Designing an antibody Fv against an ArsR family regulator from Eremococcus coleocola

The chemical problem at this site is that acidic side chains, exposed backbone and small hydrophobic patches lie side by side on a surface of helices and loops. A binder has to cover the nonpolar parts while replacing the water it strips from the polar ones. The target is an ArsR family transcriptional regulator from Eremococcus coleocola, possibly just one domain of it.

Target sequence: MQHEHELVQIFKLLGHPIRLTIVKLLSDADHMTVGAIVDAVELPQPTVSQQLAKLKAGNIVDAERAGTNVKYSLSNPIVKQIVKDIK

Starting Fv: VH: EVQLLESGGGVVQPGGSLRLSCAASGFKSKYYSMNWVRQAPGRGLEWVSAIGGLLGNIYYADSVKGRFTISRDNSKNTLYLQMNSLRAEDTAVYYCAKNELLEEGGRQGVVIYYWGQGTLVTVSS VL: DIVMTQSPLSLPVTPGEPASISCRSSQSLLHFDGNNKLDWYLQKPGQSPQLLIYLASIRASGVPDRFSGSGSGTDFTLKISRVEAEDVGVYYCMQSLQRRYTFGQGTRLEIK

Computed backbone of the complex, before any changes:
Amino acid sequence: MQHEHELVQIFKLLGHPIRLTIVKLLSDADHMTVGAIVDAVELPQPTVSQQLAKLKAGNIVDAERAGTNVKYSLSNPIVKQIVKDIK
Amino acid sequence: EVQLLESGGGVVQPGGSLRLSCAASGFKSKYYSMNWVRQAPGRGLEWVSAIGGLLGNIYYADSVKGRFTISRDNSKNTLYLQMNSLRAEDTAVYYCAKNELLEEGGRQGVVIYYWGQGTLVTVSS
Amino acid sequence: DIVMTQSPLSLPVTPGEPASISCRSSQSLLHFDGNNKLDWYLQKPGQSPQLLIYLASIRASGVPDRFSGSGSGTDFTLKISRVEAEDVGVYYCMQSLQRRYTFGQGTRLEIK
Repeated sequence: MQHEHELVQIFKLLGHPIRLTIVKLLSDADHMTVGAIVDAVELPQPTVSQQLAKLKAGNIVDAERAGTNVKYSLSNPIVKQIVKDIK
Repeated sequence: EVQLLESGGGVVQPGGSLRLSCAASGFKSKYYSMNWVRQAPGRGLEWVSAIGGLLGNIYYADSVKGRFTISRDNSKNTLYLQMNSLRAEDTAVYYCAKNELLEEGGRQGVVIYYWGQGTLVTVSS
Repeated sequence: DIVMTQSPLSLPVTPGEPASISCRSSQSLLHFDGNNKLDWYLQKPGQSPQLLIYLASIRASGVPDRFSGSGSGTDFTLKISRVEAEDVGVYYCMQSLQRRYTFGQGTRLEIK
């Protein structure tokens, strides 16, 4: 059951207050730099960067370069739907 | 559209208390950083207090710490400032203000962007 | 807290002439993302403050291009290339690097 396995991994990753907050933030914004995310969630940069790395490794967010800027966006369609539903 | 409407100002004696309200519309305040900024008559702007978005971190200026309490009622979409032990120097117009994510050419800033009209607090004997 | 110092505090200007306002911070406003977290506000008579410039140099939506911001680190400047009557008011710089935001004292721009 590949769909159920993917859902379990998604819930494990979203079952963290900081990661869930970042995902909710990204559902409202199109794309955000690490600096803007840090300032919006009001947490230390290393903490935010660590959680973004976990979300990226779990295929929940993508990071895209635009020149010298790196922006994160919500990329997982299941996660997009989950966040839409709980809002 | 984002709108912020302050209320609860008035005249109070030194040592008294007031609670200011800021009714928010056009957004859910629990997701955004909200600020109180005051301006004494004929004087400049002074940031007073803030409450963060979902994580709800709370901050105060040293001049009000221990006397003022910021809070938010998400069911009413309303920000509050409880002001106790008021002093003459607390006399000011109090503004409610919302942070916003702004962007130009790939650069992003989280900045105070929306302001209410203000409510006047006068501390006088 | 970061102390913000503006000069001049009073700025009488002849219409059509340029104006310049200085803002200095007690420590660098350079954010780890490379932006300087310095914003400028205008408060016109009888109005709430409005954002003019953010990240030291970016004009907010609807702000005329005669306004420009520059500077980095601890020294920042707001320039108006040609002052108009509608530009009258008090200009404030504010640091947004630390969450305990601080404003400069304000610069009152007046038409003489």

Nothing here is measured in a lab: both the structures and the effect of each mutation are computed. H: and L: mark the binder's heavy and light chains, each numbered sequentially, and unprefixed residues belong to the target. Each variant is made from, and compared with, the best design so far.

1. H:Gln108Leu ranks far lower. In CDR-H3, the glutamine hydrogen bonds to Thr33 and to the backbone of His31 and Thr33, while lying against Met32, Thr33 and Ala36. Leucine has no amide to satisfy this loop, which probably explains why the variant cannot be placed reliably on the target.

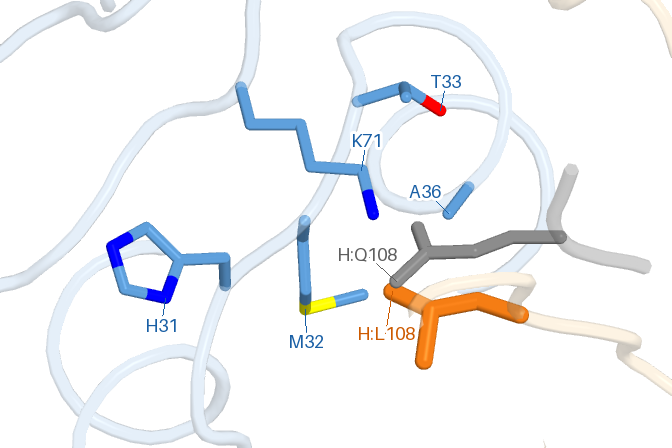
H:Gln108Leu near His31, Met32, Thr33 and Ala36, with the old side chain gray, the new one orange and target residues blue. Dashes in these pictures mark polar contacts in a single prediction; the text counts only contacts that most of the models share.

2. L:His31Arg is expected to enhance affinity. The CDR-L1 histidine touches Gly35 and hydrogen bonds to Asp39. Arginine stays against Gly35, adds a hydrogen bond to its backbone and forms a salt bridge with Asp39, so a long cation seems to suit this acidic helix. Elsewhere, the H:Gly106 backbone gains a hydrogen bond to Asn69, while L:Phe32 eases away from Val38 and L:Asp33 from Gly35. The mutation is carried forward.

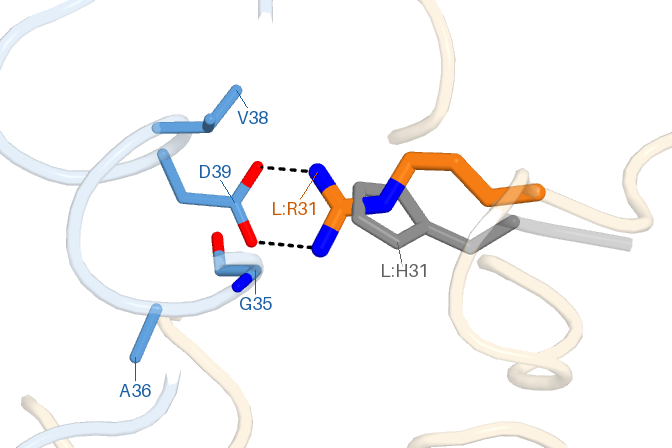
L:His31Arg beside Gly35, Val38 and Asp39.

3. L:Phe32Leu is predicted to be strongly deleterious. This CDR-L1 ring rests against Val34, Gly35 and Gln45, whereas leucine finds no lasting contact. Hydrophobicity alone appears insufficient, perhaps because a branched chain cannot reproduce the ring's broad, flat face.

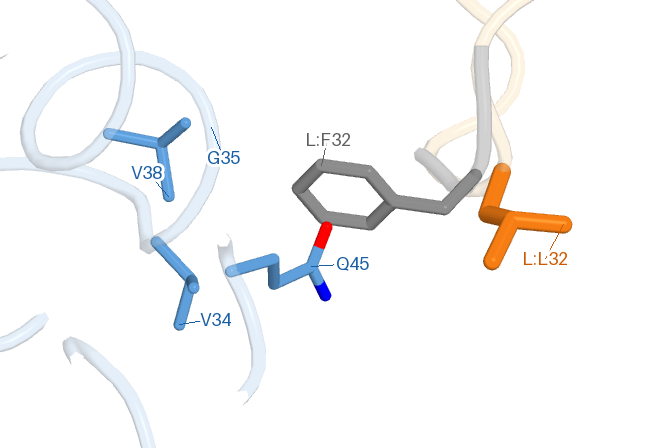
L:Phe32Leu with Val34, Gly35 and Gln45.

4. L:Asp33Asn gives a much poorer predicted binder. The CDR-L1 aspartate only grazes Gly35, yet swapping its carboxylate for an amide leaves no trustworthy model of the complex. So faint a contact does not explain the loss.

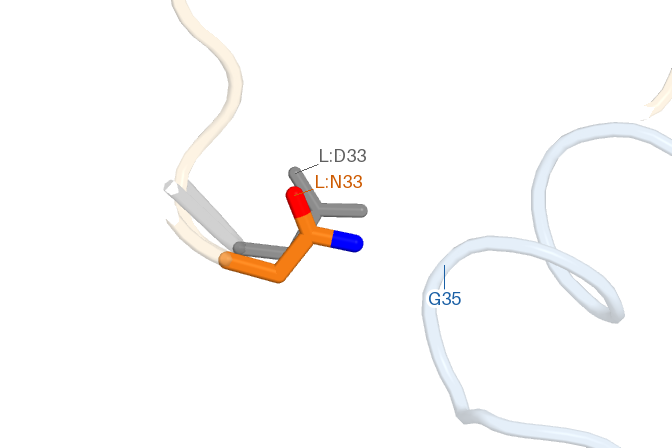
L:Asp33Asn next to Gly35.

5. With L:Arg31Ser, the design ranks far lower. Serine has neither the charge to pair with Asp39 nor the reach that lets arginine bond to the Gly35 backbone. No dependable binding mode emerges, consistent with those interactions helping to anchor the light chain.

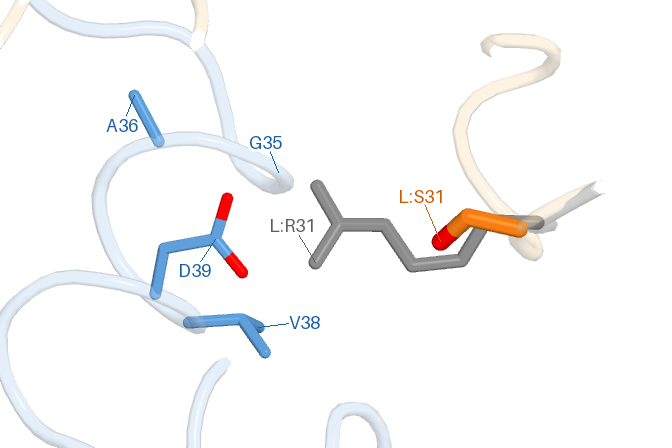
L:Arg31Ser laid onto the earlier design's pose, near Gly35 and Asp39.

6. L:Asp33His is expected to reduce affinity sharply. A marginal contact with Gly35 gives way to an equally marginal one with Asn69, and L:Arg99 settles against Glu42. Again, the contacts offer no clear cause.

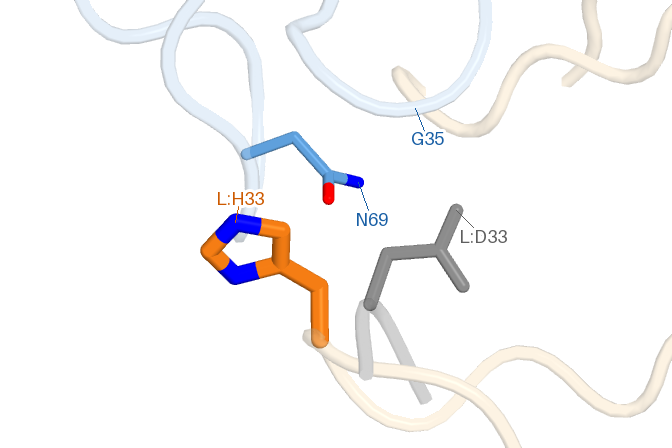
L:Asp33His with Gly35 and Asn69.

7. L:Arg31Tyr ranks lower. Tyrosine still covers Gly35, and L:Phe32 and L:Asp33 recover their contacts with Val38 and Gly35, but the salt bridge and backbone hydrogen bond disappear. Bulk may explain why it suffers less than serine, though it apparently cannot replace arginine's polar interactions.

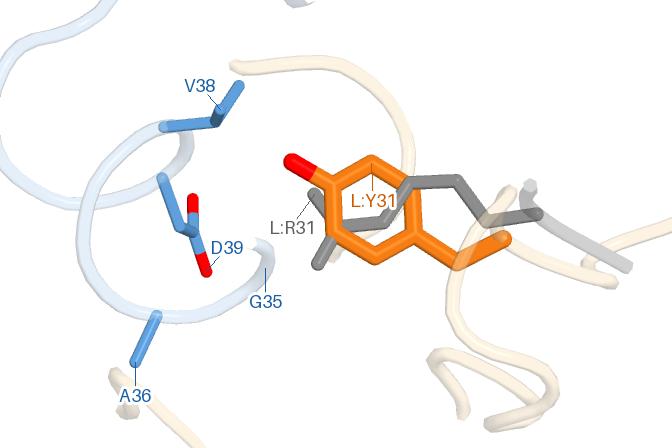
L:Arg31Tyr beside Gly35, Val38 and Asp39.

8. For L:Asp33Leu, the prediction is strongly deleterious. Leucine merely brushes Thr68 instead of Gly35. Since an amide, a ring and an aliphatic chain all fare badly here, the carboxylate itself may matter, possibly by shaping CDR-L1, although the target contacts cannot establish that.

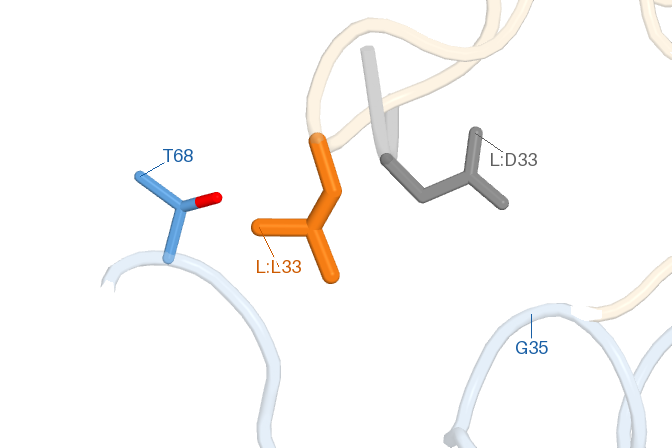
L:Asp33Leu with Gly35 and Thr68.

9. L:Phe32Ser is a poorer predicted binder. Serine gives up Val34 and Gly35 and only skims Gln45, again suggesting that the ring supplies useful surface. The contacts do not reveal why serine costs less than leucine.

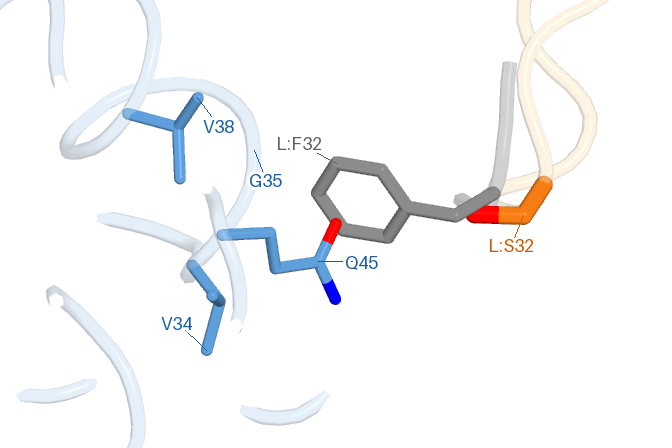
L:Phe32Ser near Val34, Gly35 and Gln45.

10. L:Lys37Gly ranks far lower. This CDR-L1 lysine joins L:Arg31 in pairing with Asp39, and without it the Fv's placement becomes uncertain. The missing salt bridge is a likely cause, but glycine may also loosen the loop.

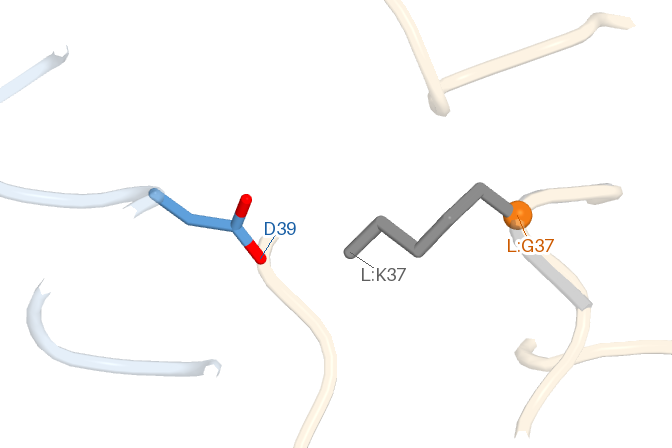
L:Lys37Gly laid onto the earlier design's pose, beside Asp39.

11. A large drop in affinity is expected from H:Gly52Asp. The CDR-H2 glycine sits just within reach of Glu42, so aspartate puts one negative charge beside another. H:Ser33, H:Asn57 and H:Tyr59 all lose their hydrogen bonds to Glu42. Repulsion and crowding probably disrupt this network, and new contacts from H:Glu103 to His31 and L:Arg99 to Glu42 do not compensate.

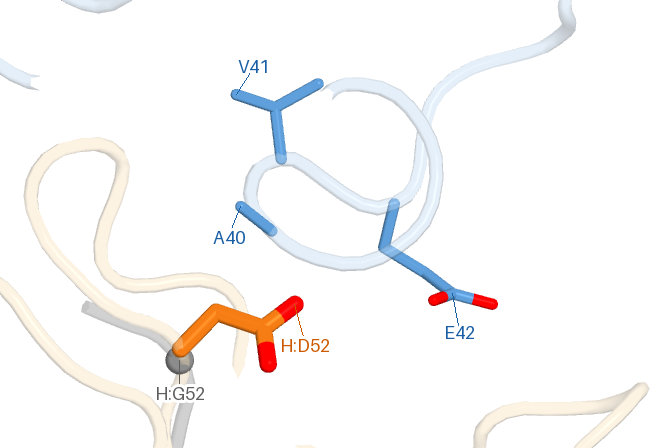
H:Gly52Asp near Ala40, Val41 and Glu42.

12. H:Arg107Lys is predicted to be neutral, and the arginine stays. This CDR-H3 side chain hardly reaches Asn69, and lysine has no persistent partner. The H:Gly106 hydrogen bond to Asn69 also goes, suggesting that this edge of the interface contributes little.

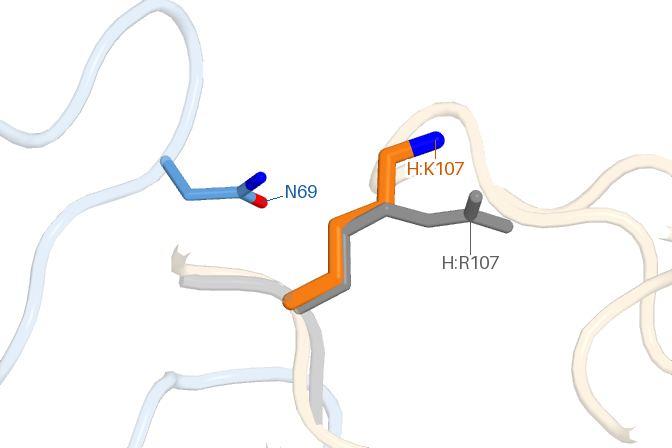
H:Arg107Lys next to Asn69.

13. H:Gln108Ile yields a far poorer predicted binder. Like leucine, isoleucine cannot make the hydrogen bonds to His31 and Thr33, and no reliable complex results. Two hydrophobic shapes with the same outcome point to the amide as the important feature.

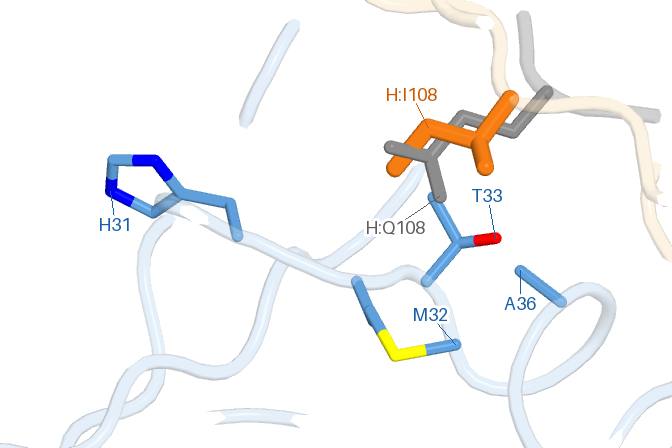
H:Gln108Ile among His31, Met32, Thr33 and Ala36.

14. L:Phe32Tyr ranks about level and is not kept. Tyrosine holds on to Gln45 but loses Val34 and Gly35. Alongside leucine and serine, this suggests that an aromatic ring against Gln45 matters more than the exact footprint.

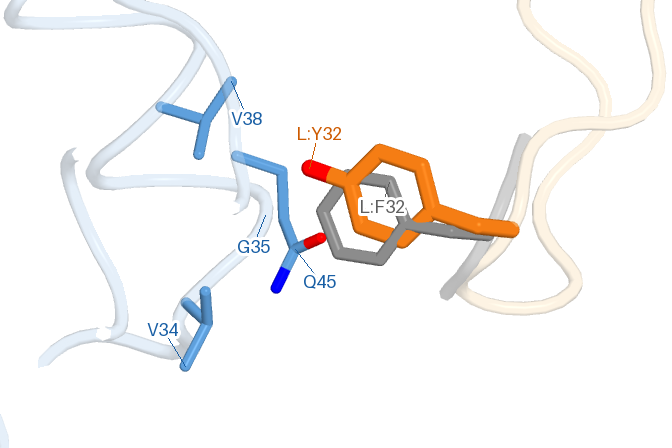
L:Phe32Tyr with Val34, Gly35 and Gln45.

15. H:Tyr31Ser is predicted to be beneficial. The CDR-H1 tyrosine leans on Lys87, the last residue of the target sequence, while serine instead hydrogen bonds to Asp28. H:Ser29 now bonds to Asp28 too, and H:Tyr32 meets Leu25, although H:Ser33 loses its hydrogen bond to Glu42. The smaller side chain plausibly lets the loop settle against this helix. This becomes the best design so far.

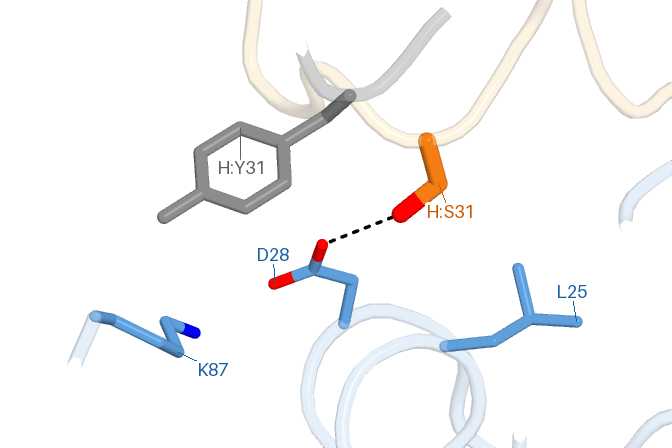
H:Tyr31Ser with Leu25, Asp28 and Lys87.

16. L:Arg99Tyr leaves predicted affinity essentially unchanged and is not adopted. In CDR-L3, the salt bridge to Glu42 becomes a hydrogen bond plus ring contact. H:Ser33 regains its bond to Glu42, while H:Tyr59 lies less snugly against it. A neutral donor seems adequate here, perhaps because Glu42 has other partners.

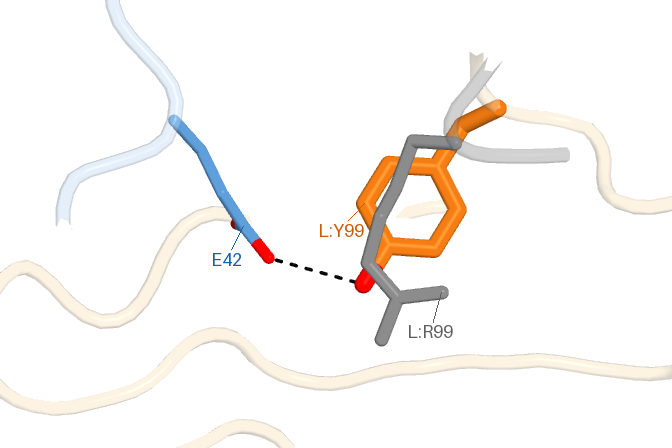
L:Arg99Tyr beside Glu42.

17. L:Arg99Lys is also predicted to be neutral, so arginine remains. Lysine preserves the Glu42 salt bridge, and the H:Ser33 hydrogen bond again returns. What all three side chains share is the ability to reach the carboxylate and donate a hydrogen bond.

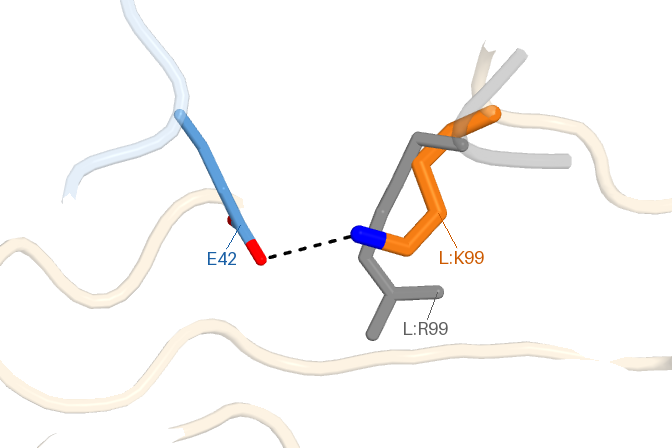
L:Arg99Lys beside Glu42.

The overall best design is variant 15, carrying L:His31Arg and H:Tyr31Ser. It ranks far higher than the starting Fv, and its interface is modelled with confidence.

Final Fv: VH: EVQLLESGGGVVQPGGSLRLSCAASGFKSKSYSMNWVRQAPGRGLEWVSAIGGLLGNIYYADSVKGRFTISRDNSKNTLYLQMNSLRAEDTAVYYCAKNELLEEGGRQGVVIYYWGQGTLVTVSS VL: DIVMTQSPLSLPVTPGEPASISCRSSQSLLRFDGNNKLDWYLQKPGQSPQLLIYLASIRASGVPDRFSGSGSGTDFTLKISRVEAEDVGVYYCMQSLQRRYTFGQGTRLEIK

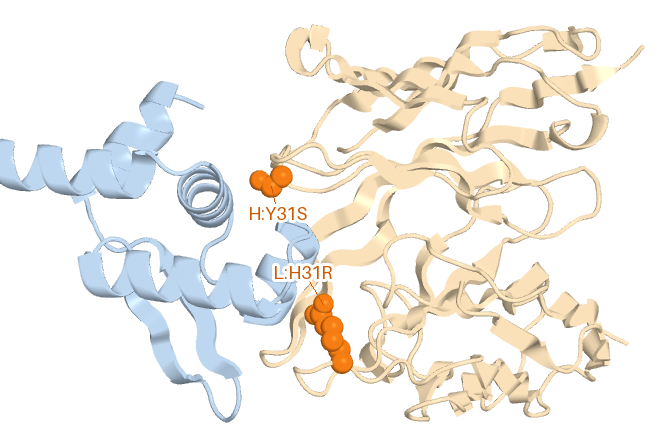
The final complex, with the target pale blue, the binder pale orange and the side chains that differ from the start shown as orange spheres.

So what does this target want? The predictions favor positive charge around Asp39, from L:Arg31 and L:Lys37, and the amide of H:Gln108 against the His31 to Thr33 loop. They favor an aromatic ring at L:32 near Gln45, and a small hydroxyl at H:31 facing Asp28. Glu42 is best surrounded by hydrogen bond donors, with arginine, lysine or tyrosine all acceptable at L:99. The model also shows H:Leu54 and H:Leu55 covering Thr21, Lys24, Val41 and Leu43, H:Leu101 against Met32, and H:Glu103 paired with Lys71, though none of these is tested by mutation.

The predictions disfavor aliphatic replacements for H:Gln108, nonaromatic residues at L:32, loss of either cation near Asp39, and an acid at H:52 beside Glu42. They also favor keeping L:Asp33, even though it has almost no contact with the target.